How does a binder grip a small greasy patch that is bordered by negative charge? The helical site considered here, on a bacterial DUF1987 domain-containing protein, sets methionine and phenylalanine beside a run of aspartates and glutamates. A nanobody must cover the nonpolar surface while compensating any carboxylates it takes away from water.

Target sequence: MDNLDITATETTPEIKFDFSNHHFLFGGESYPEHSDEFYRPILESIQQYSQNDSNEPATFVFKLTYFNSSSARVLMKLFELIDEMGENREINVEWHYHEEDDTMEEFGEDFSDDIENANFKLMSYSDD

Starting nanobody: EVQLVESGGGLVQPGGSLRLSCAASGRTDSIRLMGWYRQAPGKGRELVAGIRYKGGRTGYADSVKGRFTISRDNAKNTLYLQMNSLRPEDTAVYYCAFSTGLAVVGQPFEPDYWGQGTLVTVSS

In silico complex, binder last:
Amino acid sequence: MDNLDITATETTPEIKFDFSNHHFLFGGESYPEHSDEFYRPILESIQQYSQNDSNEPATFVFKLTYFNSSSARVLMKLFELIDEMGENREINVEWHYHEEDDTMEEFGEDFSDDIENANFKLMSYSDD
Amino acid sequence: EVQLVESGGGLVQPGGSLRLSCAASGRTDSIRLMGWYRQAPGKGRELVAGIRYKGGRTGYADSVKGRFTISRDNAKNTLYLQMNSLRPEDTAVYYCAFSTGLAVVGQPFEPDYWGQGTLVTVSS
């Protein structure tokens, strides 16, 4: 599969998928005007990746600083796919949040509570 | 689909206690947040307490902190609200509400399912 590299905008996150190294990055803010249109190729690429019969560990890194309700619904679907992959391979999820951002921390805890088959880690950060 | 039926309301004197129950039928894996709302006469509906379906994080409106306790028993598909030290201003119809969406516990959310309500009257 060819890597997926989408540059962040004011309303859409950076997407960096390195399929050969099994590394998937989501960063920035997410409130696209048409969230289904933005996320469709992203979800399709994850679904295609999940169908490959690989035993290599995979790592999903979330460095989101904001997301709206339509993006939240996409994230719920994405974590469902990630958890399904974890049924038969090692999946690591990193949820990065600013230490002062209680809302992002709570959302990470919510997603972590849904995950049964992956290693979900909440990772706080500070200003440099 | 999910149907919610509350019970346990009634007349109680100030300082008294009541325990509300909300029996859910048809519960699905998609429920993420459960809560209690109330509506006093002539007022809007307000959040009282919320609890995550998984993980058990709870949140409360400031007006009820320390007096009310939300809990759930997912094996019985039942949500509870223990109300202690009741005051006349707690008089309201209480509604249980379930949501499939992501929201901050203890802040208003957008429920997908509502119960019919149960009346609590606190009066001397």

Every structure and every verdict on binding here comes from computation, not measurement.

At the start, binder Leu102 and Val104 in CDR3 lie against the patch around target Phe107, while binder Arg32, Arg52 and Arg57 form salt bridges to the surrounding acids. This design is the first running best. Substitutions are always in the binder, and are kept only when they improve on the running best.

What does Arg32Lys + Arg57Tyr + Thr100Gly + Gly101Phe do in the first trial?

Prediction: The variant ranks far lower. Arg32 had paired with target Asp110 and Asp114, and Arg57 with Glu109. No reliable pose emerges afterward, and the blame cannot be divided among the substitutions.

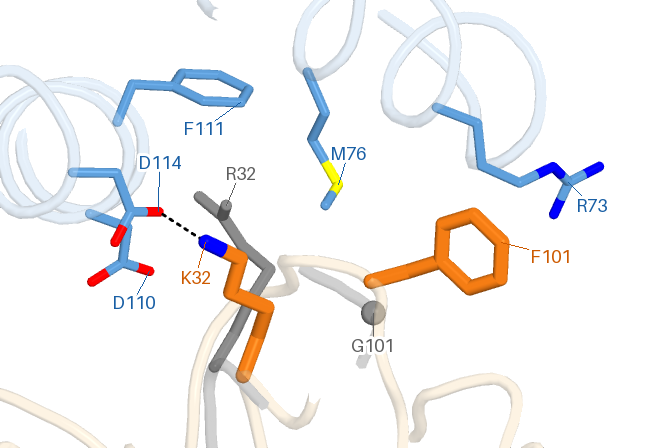
Arg32Lys + Gly101Phe, with old side chains in gray, new ones in orange, and target Arg73, Met76, Asp110, Phe111 and Asp114 in blue. In every panel, a dashed line is a polar contact in that particular model; the text counts only contacts that most of the models share.

How does Arg52His + Leu102Pro + Val104Pro + Gly106Arg fare?

Prediction: It outperforms the start in silico by a wide margin and becomes the running best. His52 replaces two salt bridges with a hydrogen bond to target Glu106 and still rests on Asp110. Pro102 keeps leucine's contacts with target Ala72, Phe107 and Phe111, exchanging Phe67 and Asp110 for Arg73 and Met76. Pro104 touches only target Phe107, and Arg106 hardly engages. Prolines restrict the backbone and may hold CDR3 in a suitable shape, though this trial isolates no single cause.

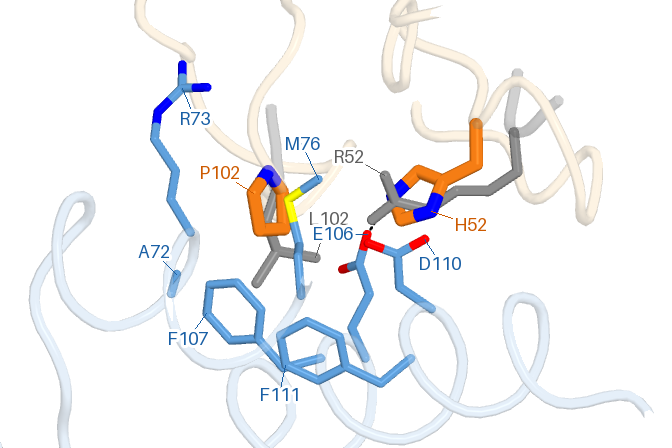
Leu102Pro + Arg52His, with target residues including Met76, Glu106, Phe107 and Asp110.

What follows from Ala103Ile, between the new prolines?

Prediction: Computed affinity decreases sharply. Alanine only grazed target Glu106 and Phe107, and the isoleucine variant cannot be placed with confidence. A lightly touching residue may still have no room to grow.

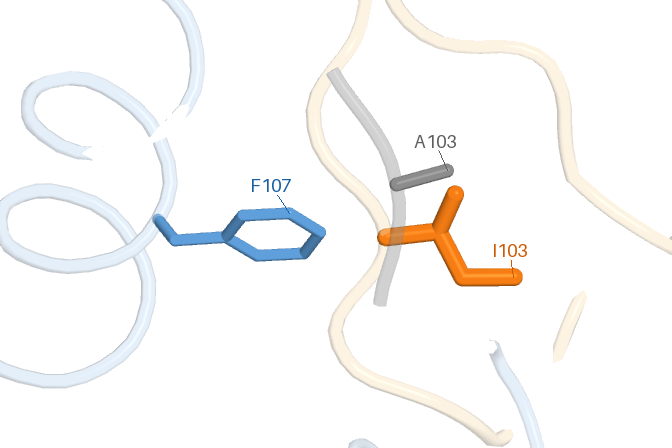
Ala103Ile beside target Phe107.

Where does Gly55Asn + Thr100Glu + Gly101Asp + Asp112Trp rank?

Prediction: It ranks lower. Asn55 hydrogen-bonds to target Asp110 and Asp113, and Asp101 pairs with target Arg73. However, that arginine loses its bonds to binder Thr100 and Asp112, and binder His52 and Lys54 each lose a contact. The gains apparently fail to cover the losses.

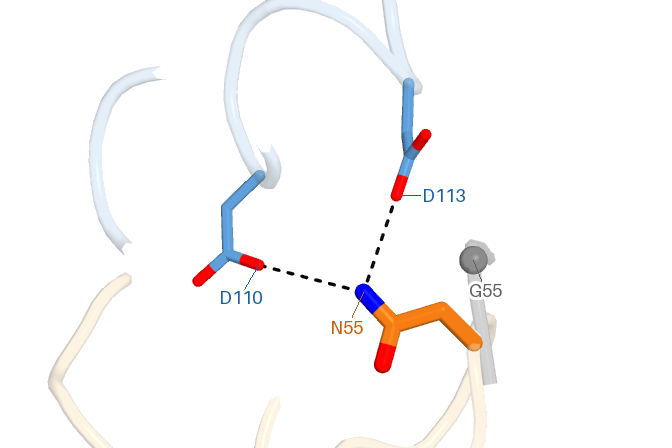
Gly55Asn with target Asp110 and Asp113.

What happens when His52Arg restores the original residue?

Prediction: The reversal underperforms in silico. Arginine stays against target Asp110 and swaps the hydrogen bond to Glu106 for a salt bridge to Asp113. Even on this acidic surface, the compact ring seems to fit better than a long cation.

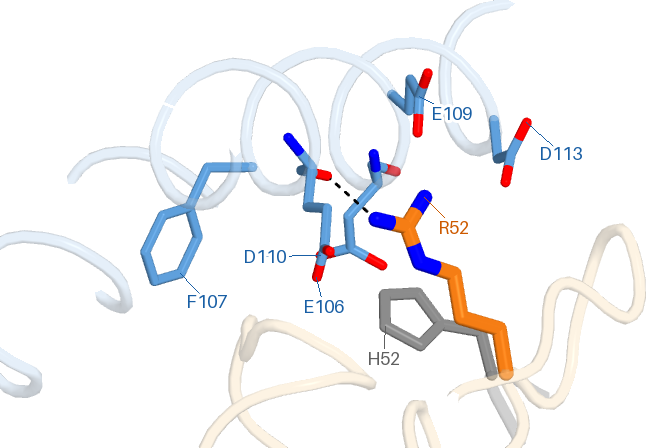
His52Arg with target Glu106, Phe107, Glu109, Asp110 and Asp113.

What is the effect of Gly101Lys?

Prediction: Modelled affinity decreases. Glycine brushed target Arg73, whereas lysine lies against Ser69, and binder Lys54 leaves target Asp113. A positive charge near Arg73 may be unwelcome, or the loop may need glycine's flexibility.

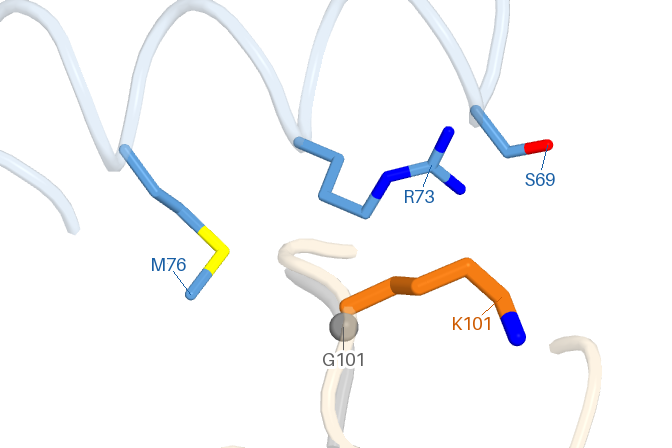
Gly101Lys with target Ser69, Arg73 and Met76.

How does the complex respond to Arg57His + Thr100Pro?

Prediction: The pair is predicted to destabilize it greatly. Arg57 had bridged target Glu109, Asp110 and Asp113, and Thr100 had hydrogen-bonded to target Arg73. There is no dependable new pose, but a mostly neutral histidine and a proline with no hydroxyl seem ill equipped for those jobs.

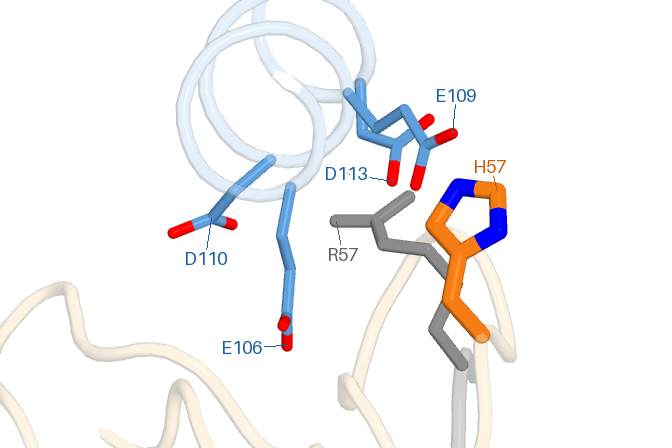
Arg57His with target Glu106, Glu109, Asp110 and Asp113.

Which way does Pro104Leu move the design?

Prediction: It ranks lower. Leucine reaches target Thr103 and Glu106 as well as Phe107, while binder Lys54 loses target Asp113. Since wider contact does not help, proline's value probably lies in shaping the loop.

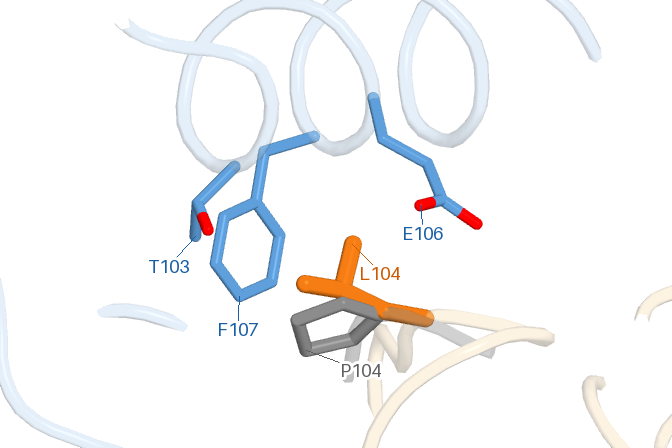
Pro104Leu with target Thr103, Glu106 and Phe107.

What comes of Ala103Thr?

Prediction: It underperforms badly in silico. Threonine, like alanine, scarcely meets the target, yet binder His52 loses its bond to target Glu106, and Lys54 its contact with Asp113. As with isoleucine, a branched side chain may distort this turn.

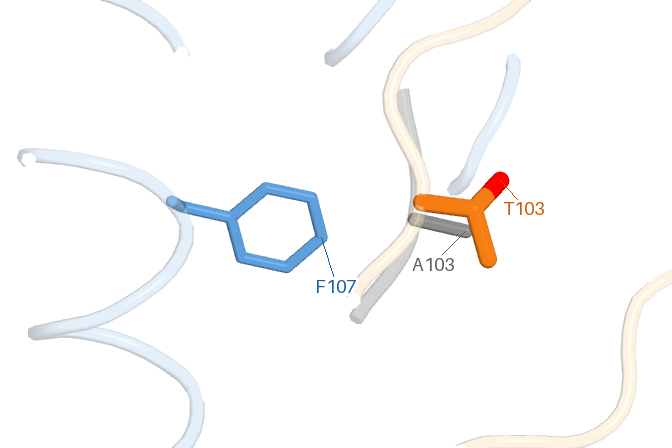
Ala103Thr beside target Phe107.

Over in CDR2, how does Gly55Val compare?

Prediction: Expected affinity decreases. Glycine's backbone hydrogen bond to target Asp113 gives way to simple packing, and binder His52 and Lys54 each shed a contact. Covering a carboxylate with methyl groups is probably a poor trade.

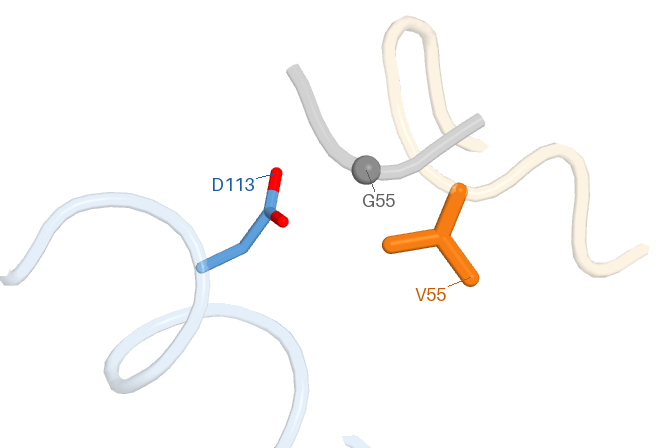
Gly55Val beside target Asp113.

What if CDR3 receives Gly101Pro + Pro102Leu + Ala103Thr + Pro104Glu?

Prediction: The design ranks far lower. Both prolines that lay on target Phe107 are gone, and no trustworthy pose remains. Ala103Thr was costly alone, so the share of the others is unknown.

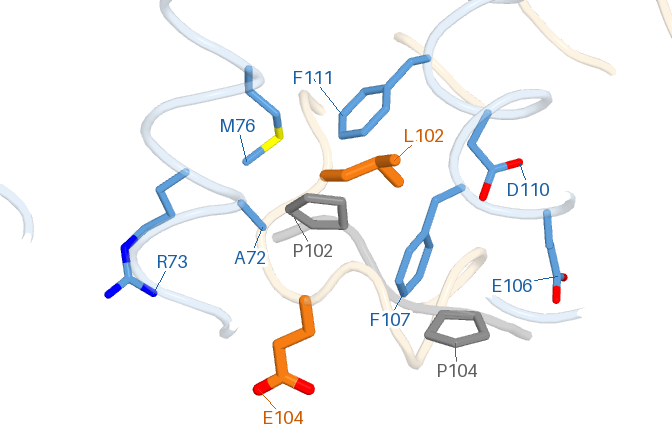
Pro102Leu + Pro104Glu, with target residues including Met76, Glu106, Phe107 and Phe111.

And what if it receives Pro102Asp + Ala103Gln + Pro104His + Gln107Leu?

Prediction: Computed affinity decreases steeply. Binder Pro102 had covered the nonpolar patch, and Gln107 had hydrogen-bonded to target Thr103. The new arrangement is uncertain, but an aspartate facing that patch is one plausible liability.

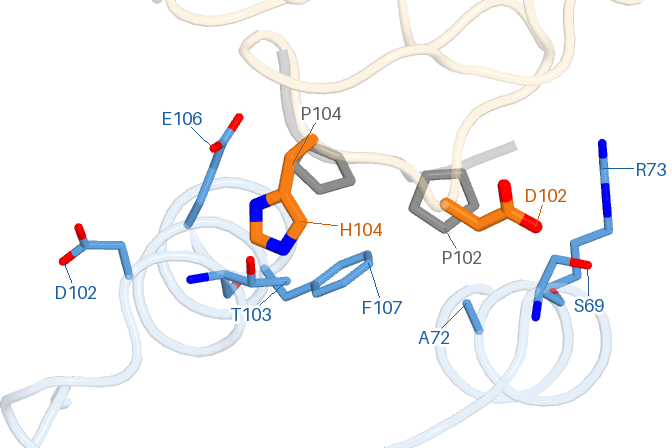
Pro102Asp + Pro104His laid onto the earlier design's pose, with target residues including Ala72, Arg73, Glu106 and Phe107.

What does Ala103Gly do?

Prediction: It is predicted to stabilize the complex, and it joins the running best. Where alanine made only glancing contact, glycine's backbone hydrogen-bonds to target Asp110. Binder Pro104 and Arg106 settle against target Glu106, although His52 loses its bond there. Removing the methyl group may let the loop sit closer, consistent with the results for larger residues.

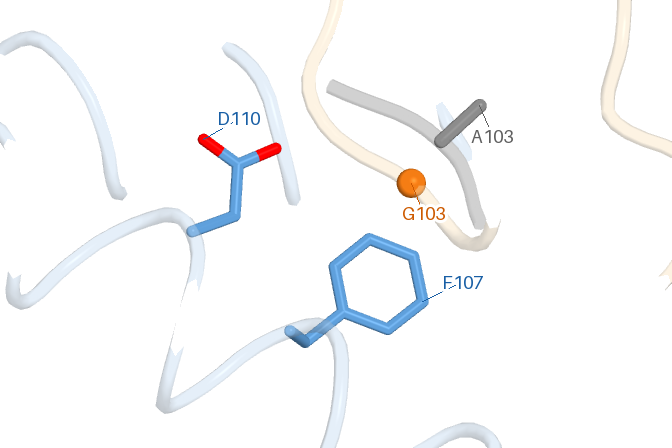
Ala103Gly with target Phe107 and Asp110.

How does Arg32Asp + Gly55Arg fare on this background?

Prediction: It ranks far lower. Arg32 had rested on target Met76 and paired with Asp110 and Asp114, whereas aspartate barely reaches Met76. Arg55 takes over the bridge to Asp114, but binder Gly103 loses its backbone bond. Repulsion between Asp32 and the target's acids may contribute.

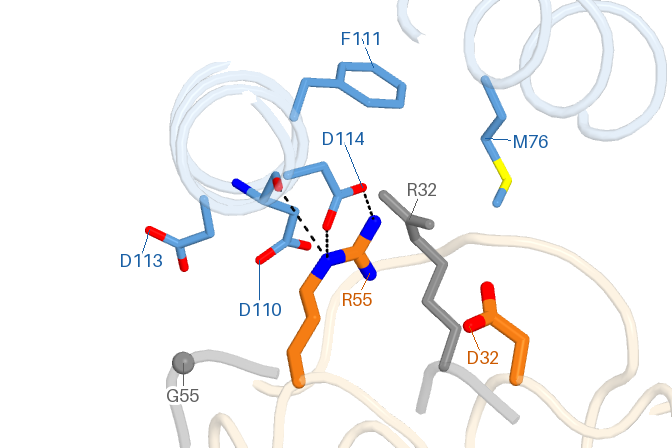
Arg32Asp + Gly55Arg with target Met76, Asp110, Phe111, Asp113 and Asp114.

What is the outcome of Pro102Phe?

Prediction: Modelled affinity decreases greatly. Proline had nestled among target Ala72, Met76, Phe107 and Phe111, and the variant finds no convincing pose. Being hydrophobic appears insufficient without a matching size and backbone shape.

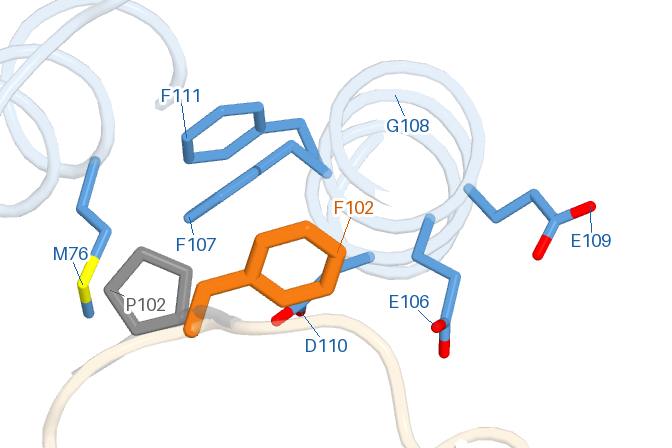
Pro102Phe laid onto the earlier design's pose, with target residues including Met76, Phe107 and Phe111.

Where does Arg32His + Gly55Ser land?

Prediction: It outperforms the running best in silico and replaces it. His32 gives up arginine's salt bridges but stays on target Met76 and hydrogen-bonds to Asp110. Ser55 both touches and hydrogen-bonds to target Asp113, which glycine by now only skimmed, using a hydroxyl that valine lacks. Binder Arg57 also gains a bridge to target Glu106. Either substitution, or both, could be responsible.

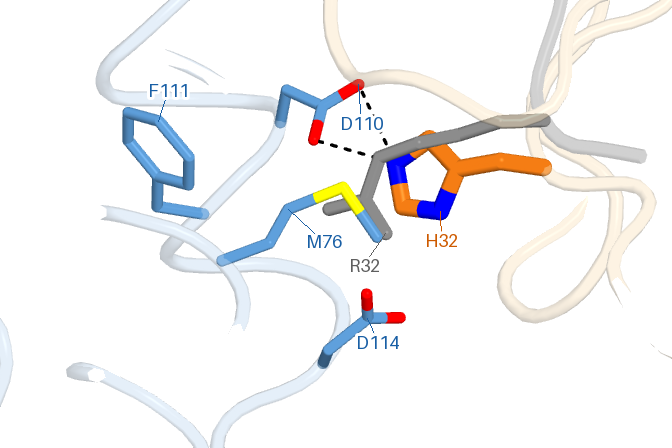
Arg32His with target Met76, Asp110, Phe111 and Asp114.

What happens when Pro102Leu brings back the starting residue?

Prediction: It is predicted to destabilize the complex severely. Proline had contacted target Ala72, Arg73, Met76, Phe107 and Phe111, and with leucine the binder has no credible placement. Leucine did occupy this patch at the start, so the need for proline probably depends on the remodelled loop.

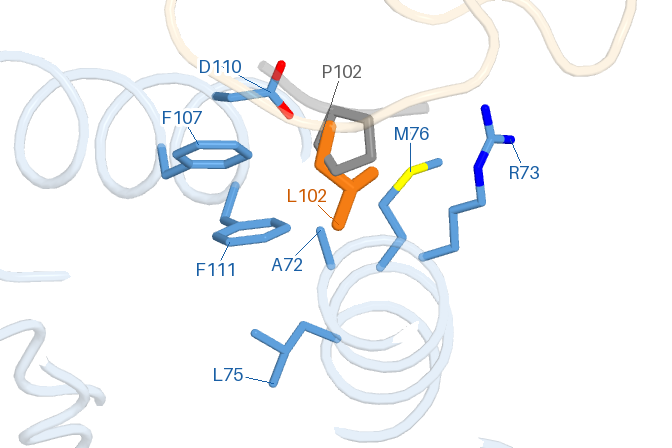
Pro102Leu laid onto the earlier design's pose, with target residues including Ala72, Met76, Phe107 and Phe111.

How does His32Lys compare?

Prediction: It ranks far lower. Lysine keeps target Met76 and gains a salt bridge to Asp114, but lets go of Asp110. Binder Pro102 also loses target Phe107, and His52 loses Asp113, suggesting a shift that one charge pair cannot repay.

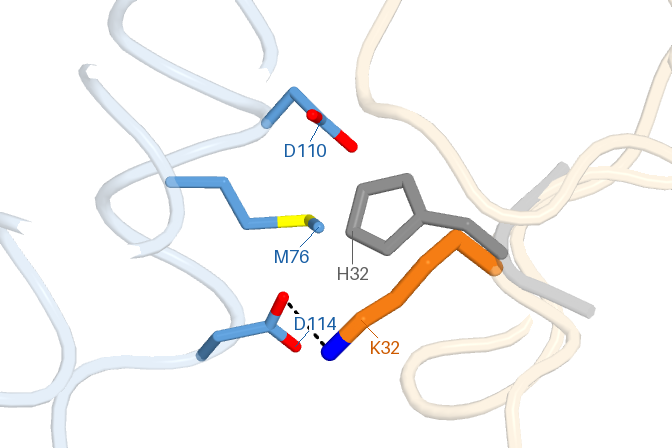
His32Lys with target Met76, Asp110 and Asp114.

The best design overall carries Arg32His + Arg52His + Gly55Ser + Leu102Pro + Ala103Gly + Val104Pro + Gly106Arg. It ranks far higher than the start, and its interface is predicted with confidence.

Final nanobody: EVQLVESGGGLVQPGGSLRLSCAASGRTDSIHLMGWYRQAPGKGRELVAGIHYKSGRTGYADSVKGRFTISRDNAKNTLYLQMNSLRPEDTAVYYCAFSTGPGPVRQPFEPDYWGQGTLVTVSS

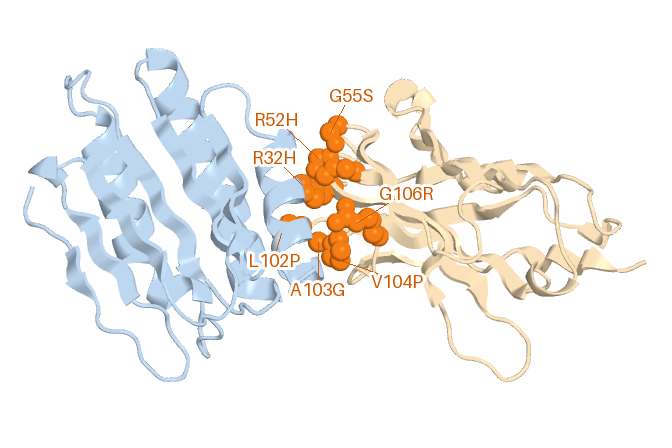
The whole final complex, with the target in pale blue, the binder in pale orange and side chains that differ from the start as orange spheres.

The predictions favor a compact CDR3 turn over the nonpolar patch. Binder Pro102 sits among target Ala72, Met76, Phe107 and Phe111, Gly103 offers its backbone to target Asp110, and Pro104 covers target Glu106 and Phe107.

Around that core, they favor polar partners for the target's charges. Binder Arg57 pairs with target Glu106, Glu109 and Asp113, and binder Arg106 with target Glu105, Glu106 and Glu109. Histidine suits binder positions 32 and 52, and a small hydrogen-bonding residue suits 55. Binder Thr100 and Asp112 hold target Arg73, while binder Gln107 bonds to target Thr103 and Glu106.

They disfavor bulkier residues at binder positions 102 to 104, valine at 55, lysine at 32 or 101, and a return to arginine at 52. In these models, an added salt bridge or wider contact seems to count for less than a loop that fits.